# Nanobody substitutions against a Bacillales WYL domain-containing protein

Target, a WYL domain-containing protein from Bacillales: MIRQLEHYRRRGCRVEVIYLDRHGRFSQREVVILSIRGGRVRVYCYAKDGIRELIAENILAIMPAKGIAS

Starting nanobody, numbered sequentially along the chain: EVQLVESGGGLVQPGGSLRLSCVGSGRTLHDYPIGWYRQAPGQEPEFLARIFRSGFTNYADSVKGRFTISRDLAKSTVYLQMDYLKPEDTAVYYCNAQSSHGTSDAWGQGTQVTVSS

The predicted pose of the binder on its target:
């Protein structure tokens, strides 16, 4: 997972992540990966129009977001 | 309709500086994160910098400390200040409006930057 996060961070592209929150619920979020430090991932979250910090271990899946320019 | 037009490219000597401009139509700069990419012949496009709607900025490692993204919302313009230019910075530079769900990103036509002695 960390290698995938670093790959998308370097490309600056919009991605979709499946995230496990502290209540055990899944969410799908559109984000841009900004930085990765010590198991923490700083992202720009499109839904919130703001910066969020995610726990890398709770990112269950990551994929390119629909609408990425070819 | 999202439209972006880049300008400010040209020929510059190594160590020199250029400032690129990206003018967006209508409310584009208010509605979309705006980024800069570059592409040299035979290479994949490379992300350089993005300014988000909130004003937060993100930079690629390769240009951190040399390039600065900024904007003037009143002029509907995003800037890329490029300092300490190297021959490796030679490329076509593109402005990008990062699309939301259901649409493709918008791209400008590109502006050529050539760094050569």
């Amino acid at each position: 997972m960390i290698r995938q996060l670093e790959h998308y961070r370097r490309r600056g592209c919009r991605v979709e992540v499946i995230y496990l929150d502290r209540h055990g619920r899944f969410s799908q979020r559109e984000v841009v990966i900004l930085s990765i430090r010590g198991g923490r991932v700083r992202v720009y979250c499109y839904a919130k129009d703001g910066i969020r910090e995610l726990i890398a271990e709770n990112i269950l899946a990551i994929m390119p977001a629909k609408g990425i320019a070819s | 309709e999202v439209q972006l037009v880049e300008s400010g490219g040209g020929l510059v000597q190594p160590g020199g500086s250029l400032r690129l401009s990206c003018v967006g139509s209508g409310r584009t700069l208010h509605d979309y994160p705006i980024g800069w990419y570059r592409q040299a012949p035979g290479q994949e496009p490379e992300f350089l910098a993005r300014i988000f709607r909130s004003g937060f900025t993100n930079y690629a490692d390769s240009v951190k400390g040399r390039f600065t993204i900024s904007r003037d919302l009143a002029k509907s313009t995003v800037y890329l200040q490029m300092d300490y230019l190297k021959p490796e910075d030679t490329a076509v530079y593109y402005c990008n409006a990062q699309s939301s769900h259901g649409t493709s990103d918008a791209w400008g036509q590109g502006t050529q930057v050539t760094v050569s002695s």

Nothing here was tested at the bench: all structures and all effects on binding are computed predictions.

## CDR3 and the target's Arg14

The first round made Ser100→Ala in the nanobody's CDR3, and the variant performed on a par with the parent sequence in silico. Ser100 had hydrogen-bonded through its backbone to the target's Arg14, whereas alanine only grazed that residue. The contact apparently mattered little, and serine stayed.

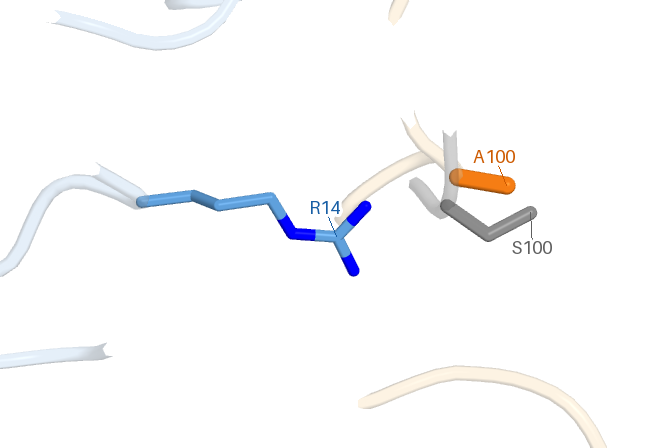
Ser100→Ala near the target's Arg14, with the old side chain in gray, the new one in orange and target residues in blue. The close-ups each come from a single predicted structure, whose polar contacts are dashed; the text counts only contacts that most of the models share.

## CDR2 and the target's strands

Ser54→Asn + Phe56→Tyr, both in CDR2, outperformed the parent sequence in silico. Ser54 had only brushed the target's Asp49, but the longer asparagine hydrogen-bonded to its backbone. Tyr56 preserved the phenylalanine's packing against the target's Leu34 and Ile51. Adding a polar contact while keeping the hydrophobic ones plausibly helped, though neither substitution was tried alone. Both were carried forward.

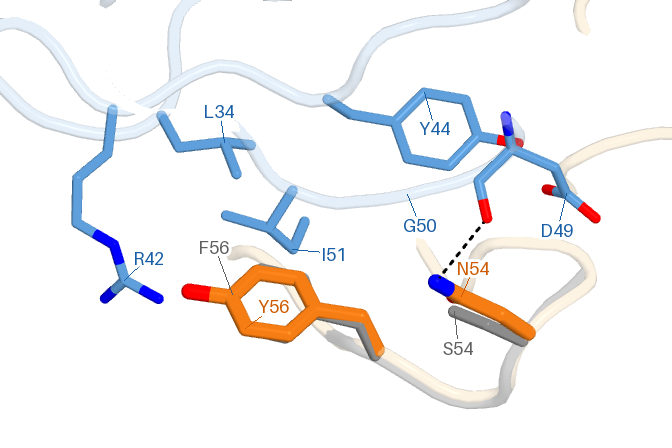
Ser54→Asn + Phe56→Tyr beside the target's Leu34, Arg42, Asp49 and Ile51.

## The end of CDR3

With Ser104→Asn + Asp105→Gln, the nanobody underperformed in silico and was set aside. Both original residues had lightly touched the target's Gly67, and Asp105 also Ile68. The variant could not be placed reliably on the target, which such faint contacts do not explain.

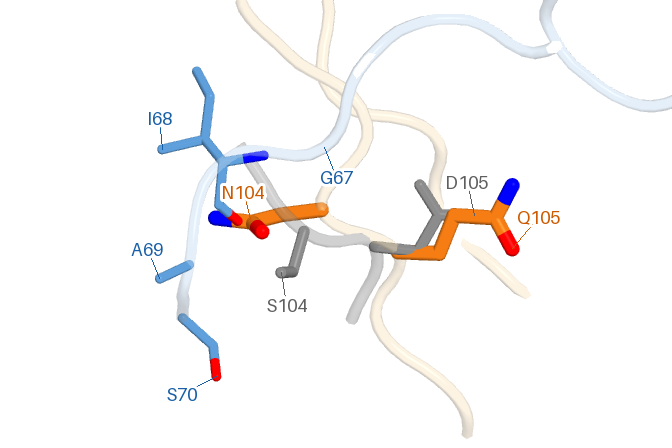
Ser104→Asn + Asp105→Gln near the target's Gly67 and Ile68.

## The aromatic side chains of CDR2

Phe52→Tyr underperformed the parent sequence by a wide margin in silico. The nanobody's Phe52 had rested on Val32, Leu34 and Tyr44, a hydrophobic patch on the target's strands, and with tyrosine no dependable binding mode emerged. The patch may offer neither room nor a hydrogen-bond partner for the added hydroxyl.

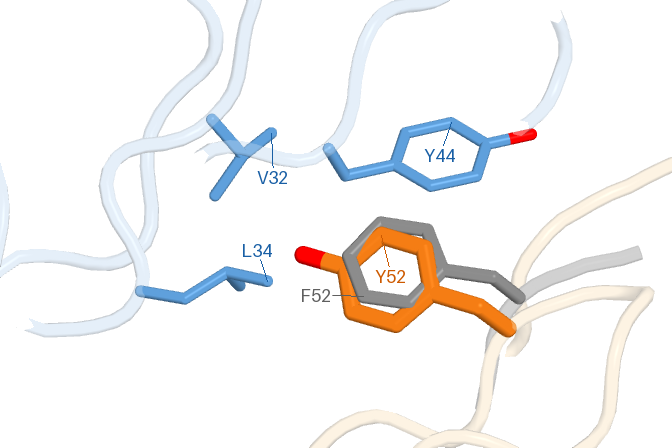
Phe52→Tyr at the target's Val32, Leu34 and Tyr44.

The next round, Phe52→Trp + Asp105→Ser, also underperformed severely in silico, leaving the complex uncertain. Tryptophan's larger ring may not fit where phenylalanine lay, although the simultaneous change at the lightly engaged Asp105 prevented a firm attribution.

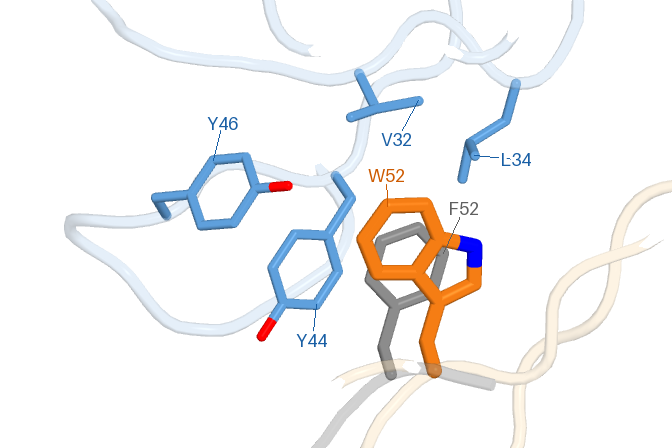
Phe52→Trp beside the target's Val32, Leu34, Tyr44 and Tyr46.

Tyr56→Asn + Asp105→Ser underperformed heavily in silico. Tyr56 had covered the target's Leu34 and Ile51, and the variant had no trustworthy placement. A small polar amide is a poor substitute for a ring against aliphatic side chains, so lost packing was a likely contributor.

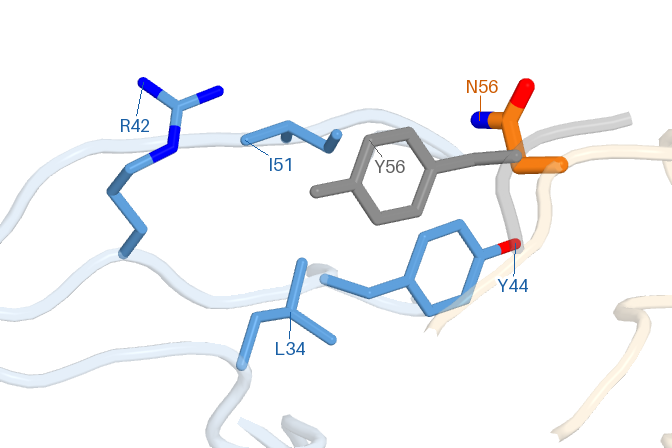
Tyr56→Asn near the target's Leu34, Arg42, Tyr44 and Ile51.

For Tyr56→Ser + Asp105→Tyr, the outcome in silico was again marked underperformance. Serine is too short to replace the ring over Leu34 and Ile51, and the binding mode was unresolved. Both rounds suggested a need for an aromatic at 56, but both also removed Asp105. None of these four variants was kept.

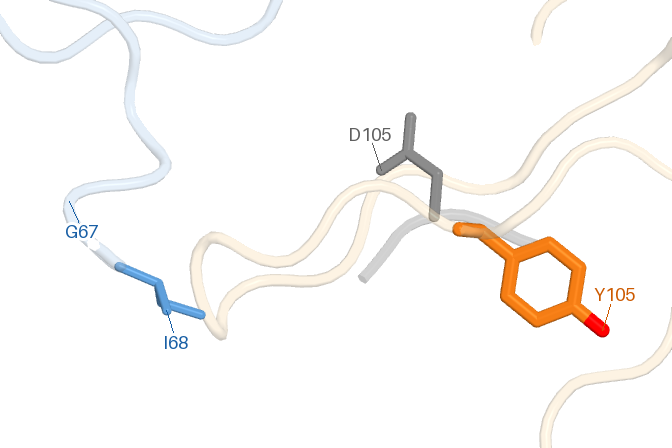
Asp105→Tyr near the target's Gly67 and Ile68.

## The periphery of CDR1

Thr28→Ser outperformed the parent sequence in silico and was adopted. Neither residue at this CDR1 position made a persistent contact with the target, so the interface offered no explanation for the gain.

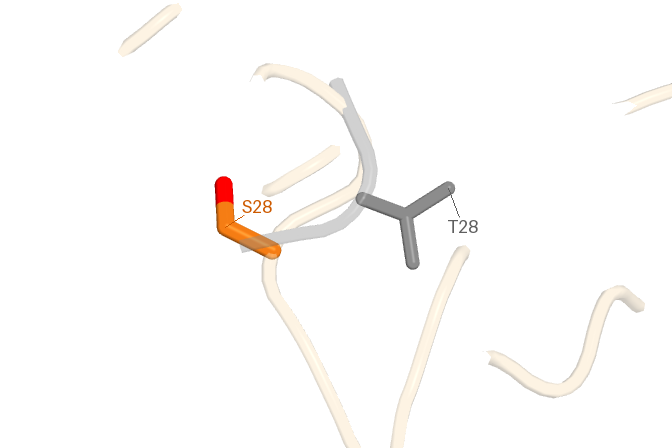
Thr28→Ser, with no target residue close enough to be drawn.

## Around the target's Tyr46 and Asp49

Ser100→Tyr left performance in silico essentially unchanged. In this parent sequence, Ser100 merely grazed the target's Arg14, while the tyrosine lay against the target's Tyr46. As with alanine, altered contacts here made little difference, and serine was retained.

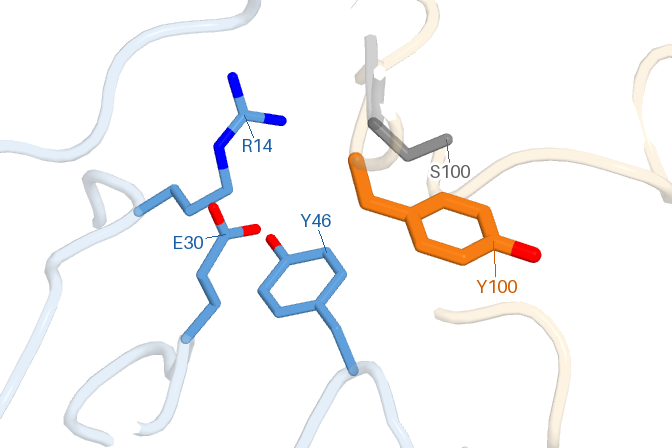
Ser100→Tyr among the target's Arg14, Glu30 and Tyr46.

The CDR3 pair Gln98→Tyr + His101→Arg underperformed in silico. Gln98 had leaned on and hydrogen-bonded to the target's Tyr46. Tyr98 spread across the target's Arg14, Glu30 and Tyr46 and hydrogen-bonded to Glu30, while position 101 had no lasting contact before or after.

The nanobody also shifted. Its Arg50 gained a hydrogen bond to the target's Tyr46 and its Asp61 engaged the target's Arg10, but its Phe47 left Arg11, and its hydrogen bonds from Asn54 to Asp49 and Ser99 to Arg14 disappeared. Those losses may have outweighed the gains, and the pair was dropped.

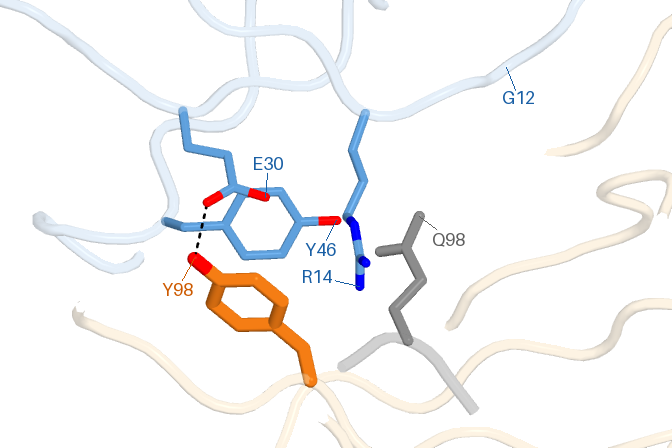
Gln98→Tyr beside the target's Gly12, Arg14, Glu30 and Tyr46.

In silico, Asn54→Asp + Ser100→Asn underperformed the parent sequence and was not kept. Asp54 lost the hydrogen bond to the backbone of the target's Asp49, only skimming that residue, Tyr44 and Gly50. Asn100, like serine, made only glancing contact. Position 54 seemed the likelier cause, because aspartate lacks the amide's hydrogen-bond donor and brings negative charge near Asp49.

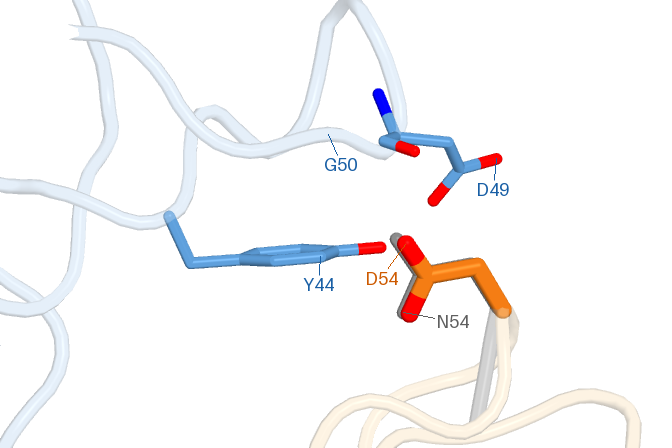
Asn54→Asp near the target's Tyr44, Asp49 and Gly50.

## CDR1, CDR2 and CDR3 near the target's Gly12 and Arg14

Pro33→Ile in CDR1 underperformed in silico. Proline had scarcely reached the target's Tyr46, whereas isoleucine pressed against both Tyr44 and Tyr46. The nanobody moved, bringing its Trp107 onto the target's Ser70 but separating its Phe47 from Arg11 and Phe52 from Val32, and breaking Asn54's bond to Asp49. New local packing apparently cost established contacts elsewhere, so proline stayed.

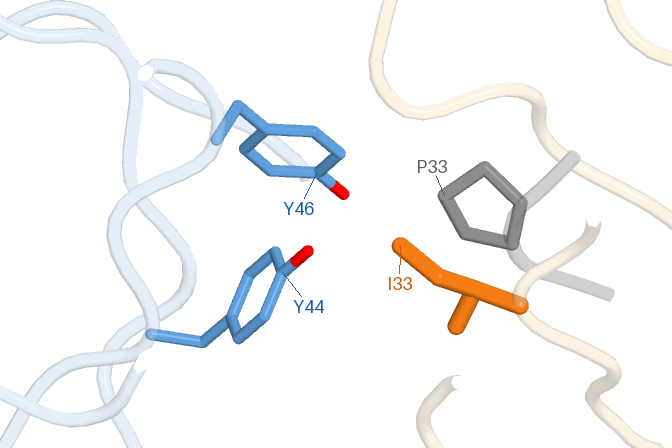
Pro33→Ile against the target's Tyr44 and Tyr46.

Arg50→Ser in CDR2 likewise underperformed in silico and was discarded. The long arginine had hydrogen-bonded to the backbone of the target's Gly12, while serine made no stable contact. Asn54's bond to Asp49 was lost too, and a new salt bridge from the nanobody's Asp105 to the target's Arg14 evidently did not compensate.

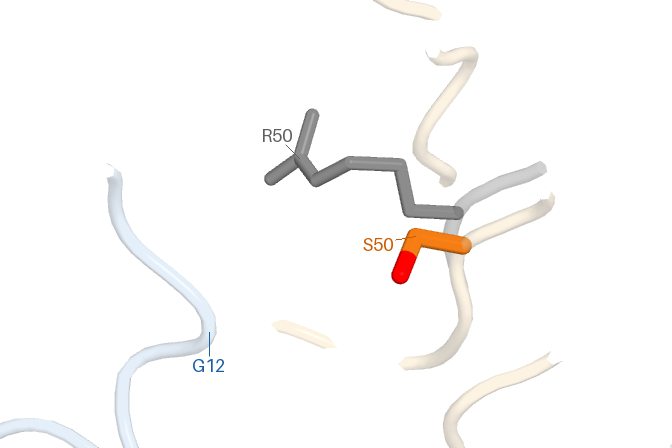
Arg50→Ser near the target's Gly12.

Pro33→Glu + Gln98→Tyr outperformed the parent sequence by a large margin in silico. Where proline had only brushed the target's Tyr46, Glu33 lay against it, hydrogen-bonded to it and formed a salt bridge with the target's Arg14. Tyr98 again traded glutamine's bond to Tyr46 for one to Glu30, with its ring against Arg14, Glu30 and Tyr46.

As the nanobody repositioned, its Asn96 hydrogen-bonded to Arg14 and Ser99 lost its backbone bond there. Its Arg50 settled onto the target's Val32 but also approached Arg14, a like charge that Glu33 may have offset. Since Tyr98 had made the same contacts in an underperforming variant, its partner substitution probably mattered, but neither was tested alone. Both entered the parent sequence.

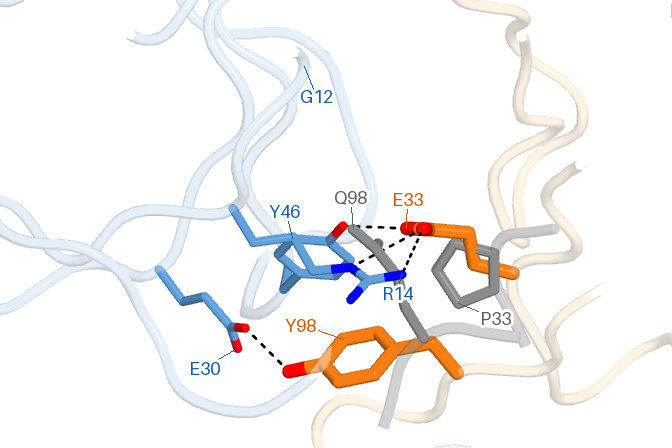
Pro33→Glu + Gln98→Tyr around the target's Gly12, Arg14, Glu30 and Tyr46.

Against this new parent sequence, Glu33→Asp + Ser100→Leu underperformed in silico. Asp33 kept the contacts with the target's Tyr46 but lost the salt bridge to Arg14, while Leu100 rested on Tyr46 as Ser100 now did. The nanobody's Asn96 also lost Arg14 and its Arg50 left Val32, although Arg53 and Asn54 gained packing on the target's Asp49 and Tyr44, respectively. Aspartate, one methylene shorter, probably could not reach far enough, and the pair was rejected.

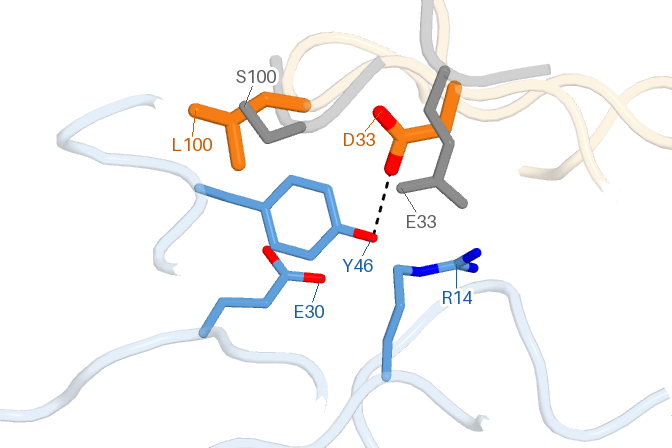
Glu33→Asp + Ser100→Leu near the target's Arg14, Glu30 and Tyr46.

## CDR2 over the target's Val32, Leu34 and Tyr44

Arg50→Tyr + Phe52→Val underperformed drastically in silico, yielding no credible complex. It removed both the arginine that bonded to the target's Gly12 and the ring that now covered the target's Val32, Leu34, Tyr44 and Tyr46. Valine is hydrophobic but probably too small for that surface, though either substitution could have contributed.

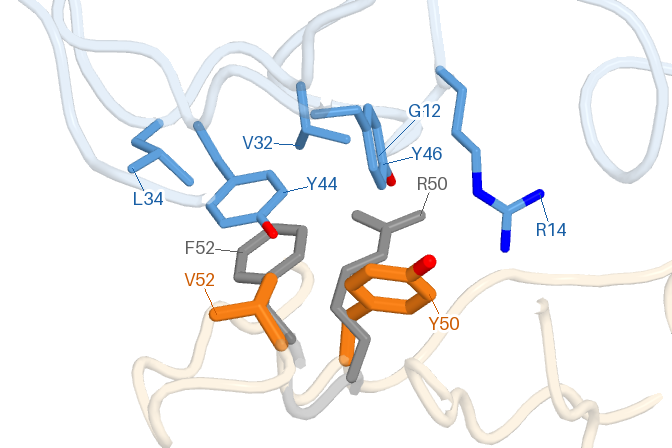
Arg50→Tyr + Phe52→Val, overlaid on the parent sequence's pose near the target's Gly12, Arg14, Val32, Leu34, Tyr44 and Tyr46.

A round with Phe52→Lys + Ser100→Asp underperformed steeply in silico, and its position on the target was undetermined. Ser100 had contacted the target's Tyr46 but had tolerated other side chains earlier. The more probable problem was lysine's charge replacing a ring on the hydrophobic patch.

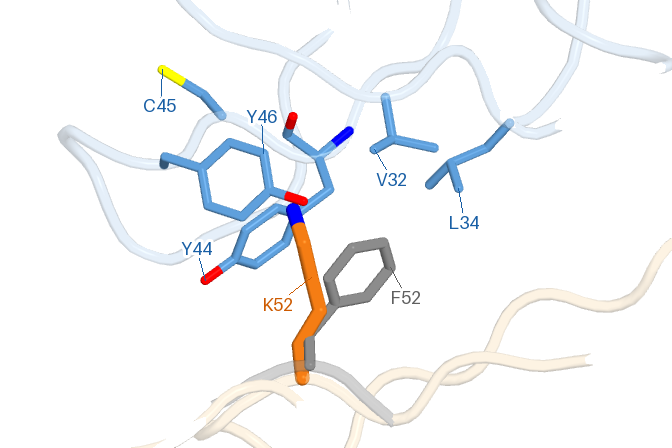
Phe52→Lys, overlaid on the parent sequence's pose at the target's Val32, Leu34, Tyr44 and Tyr46.

Phe52→Gln alone greatly underperformed the parent sequence in silico, again without a reliable binding mode. Even an uncharged polar side chain seemed unable to replace the ring, suggesting that this patch selects for both shape and nonpolar character. Phe52 remained, and none of these three variants was carried forward.

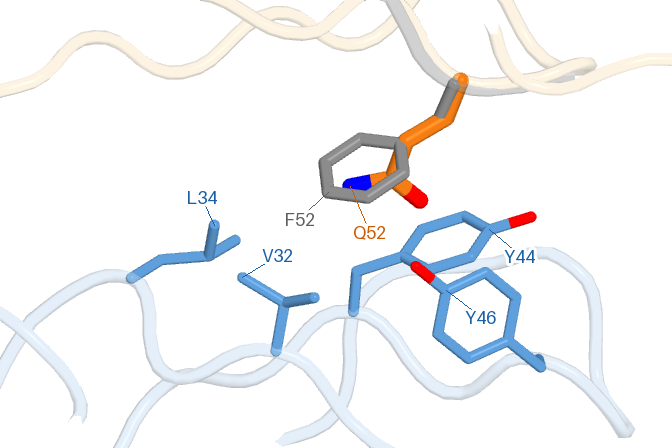
Phe52→Gln, overlaid on the parent sequence's pose at the target's Val32, Leu34, Tyr44 and Tyr46.

## The interface as a whole

The best design carried Thr28→Ser + Pro33→Glu + Ser54→Asn + Phe56→Tyr + Gln98→Tyr. It far outperformed the starting nanobody in silico, with a confidently modelled interface.

Final sequence: EVQLVESGGGLVQPGGSLRLSCVGSGRSLHDYEIGWYRQAPGQEPEFLARIFRNGYTNYADSVKGRFTISRDLAKSTVYLQMDYLKPEDTAVYYCNAYSSHGTSDAWGQGTQVTVSS

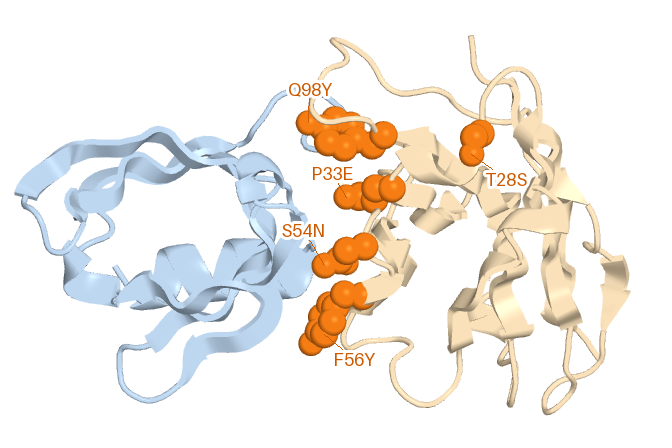
The final complex, with the target in pale blue, the nanobody in pale orange and the substituted side chains as orange spheres.

The predictions favored covering the target's hydrophobic strand surface with aromatic rings from CDR2. Phenylalanine suited position 52, over Val32, Leu34, Tyr44 and Tyr46, and every variant that replaced it fared far worse. An aromatic appeared preferable at 56, over Leu34 and Ile51, where the final tyrosine also hydrogen-bonded to the target's Arg42.

Around that core, they favored polar side chains with enough reach. The nanobody's Glu33 and Tyr98 together engaged the target's Arg14, Glu30 and Tyr46, its Arg50 bonded to the backbone of Gly12, and its Asn54 to that of Asp49. Never varied but present in the final model were the nanobody's Phe47 against Arg11 and Gly12, and its salt bridges from Arg53 to Asp49 and Asp61 to Arg9.

Position 100 seemed permissive. The predictions argued against replacing Phe52, shortening Arg50 or placing isoleucine at 33 and, less directly, against aspartate at 33 or 54 and small polar residues at 56. Extra local packing was not favored when it came at the expense of established contacts elsewhere.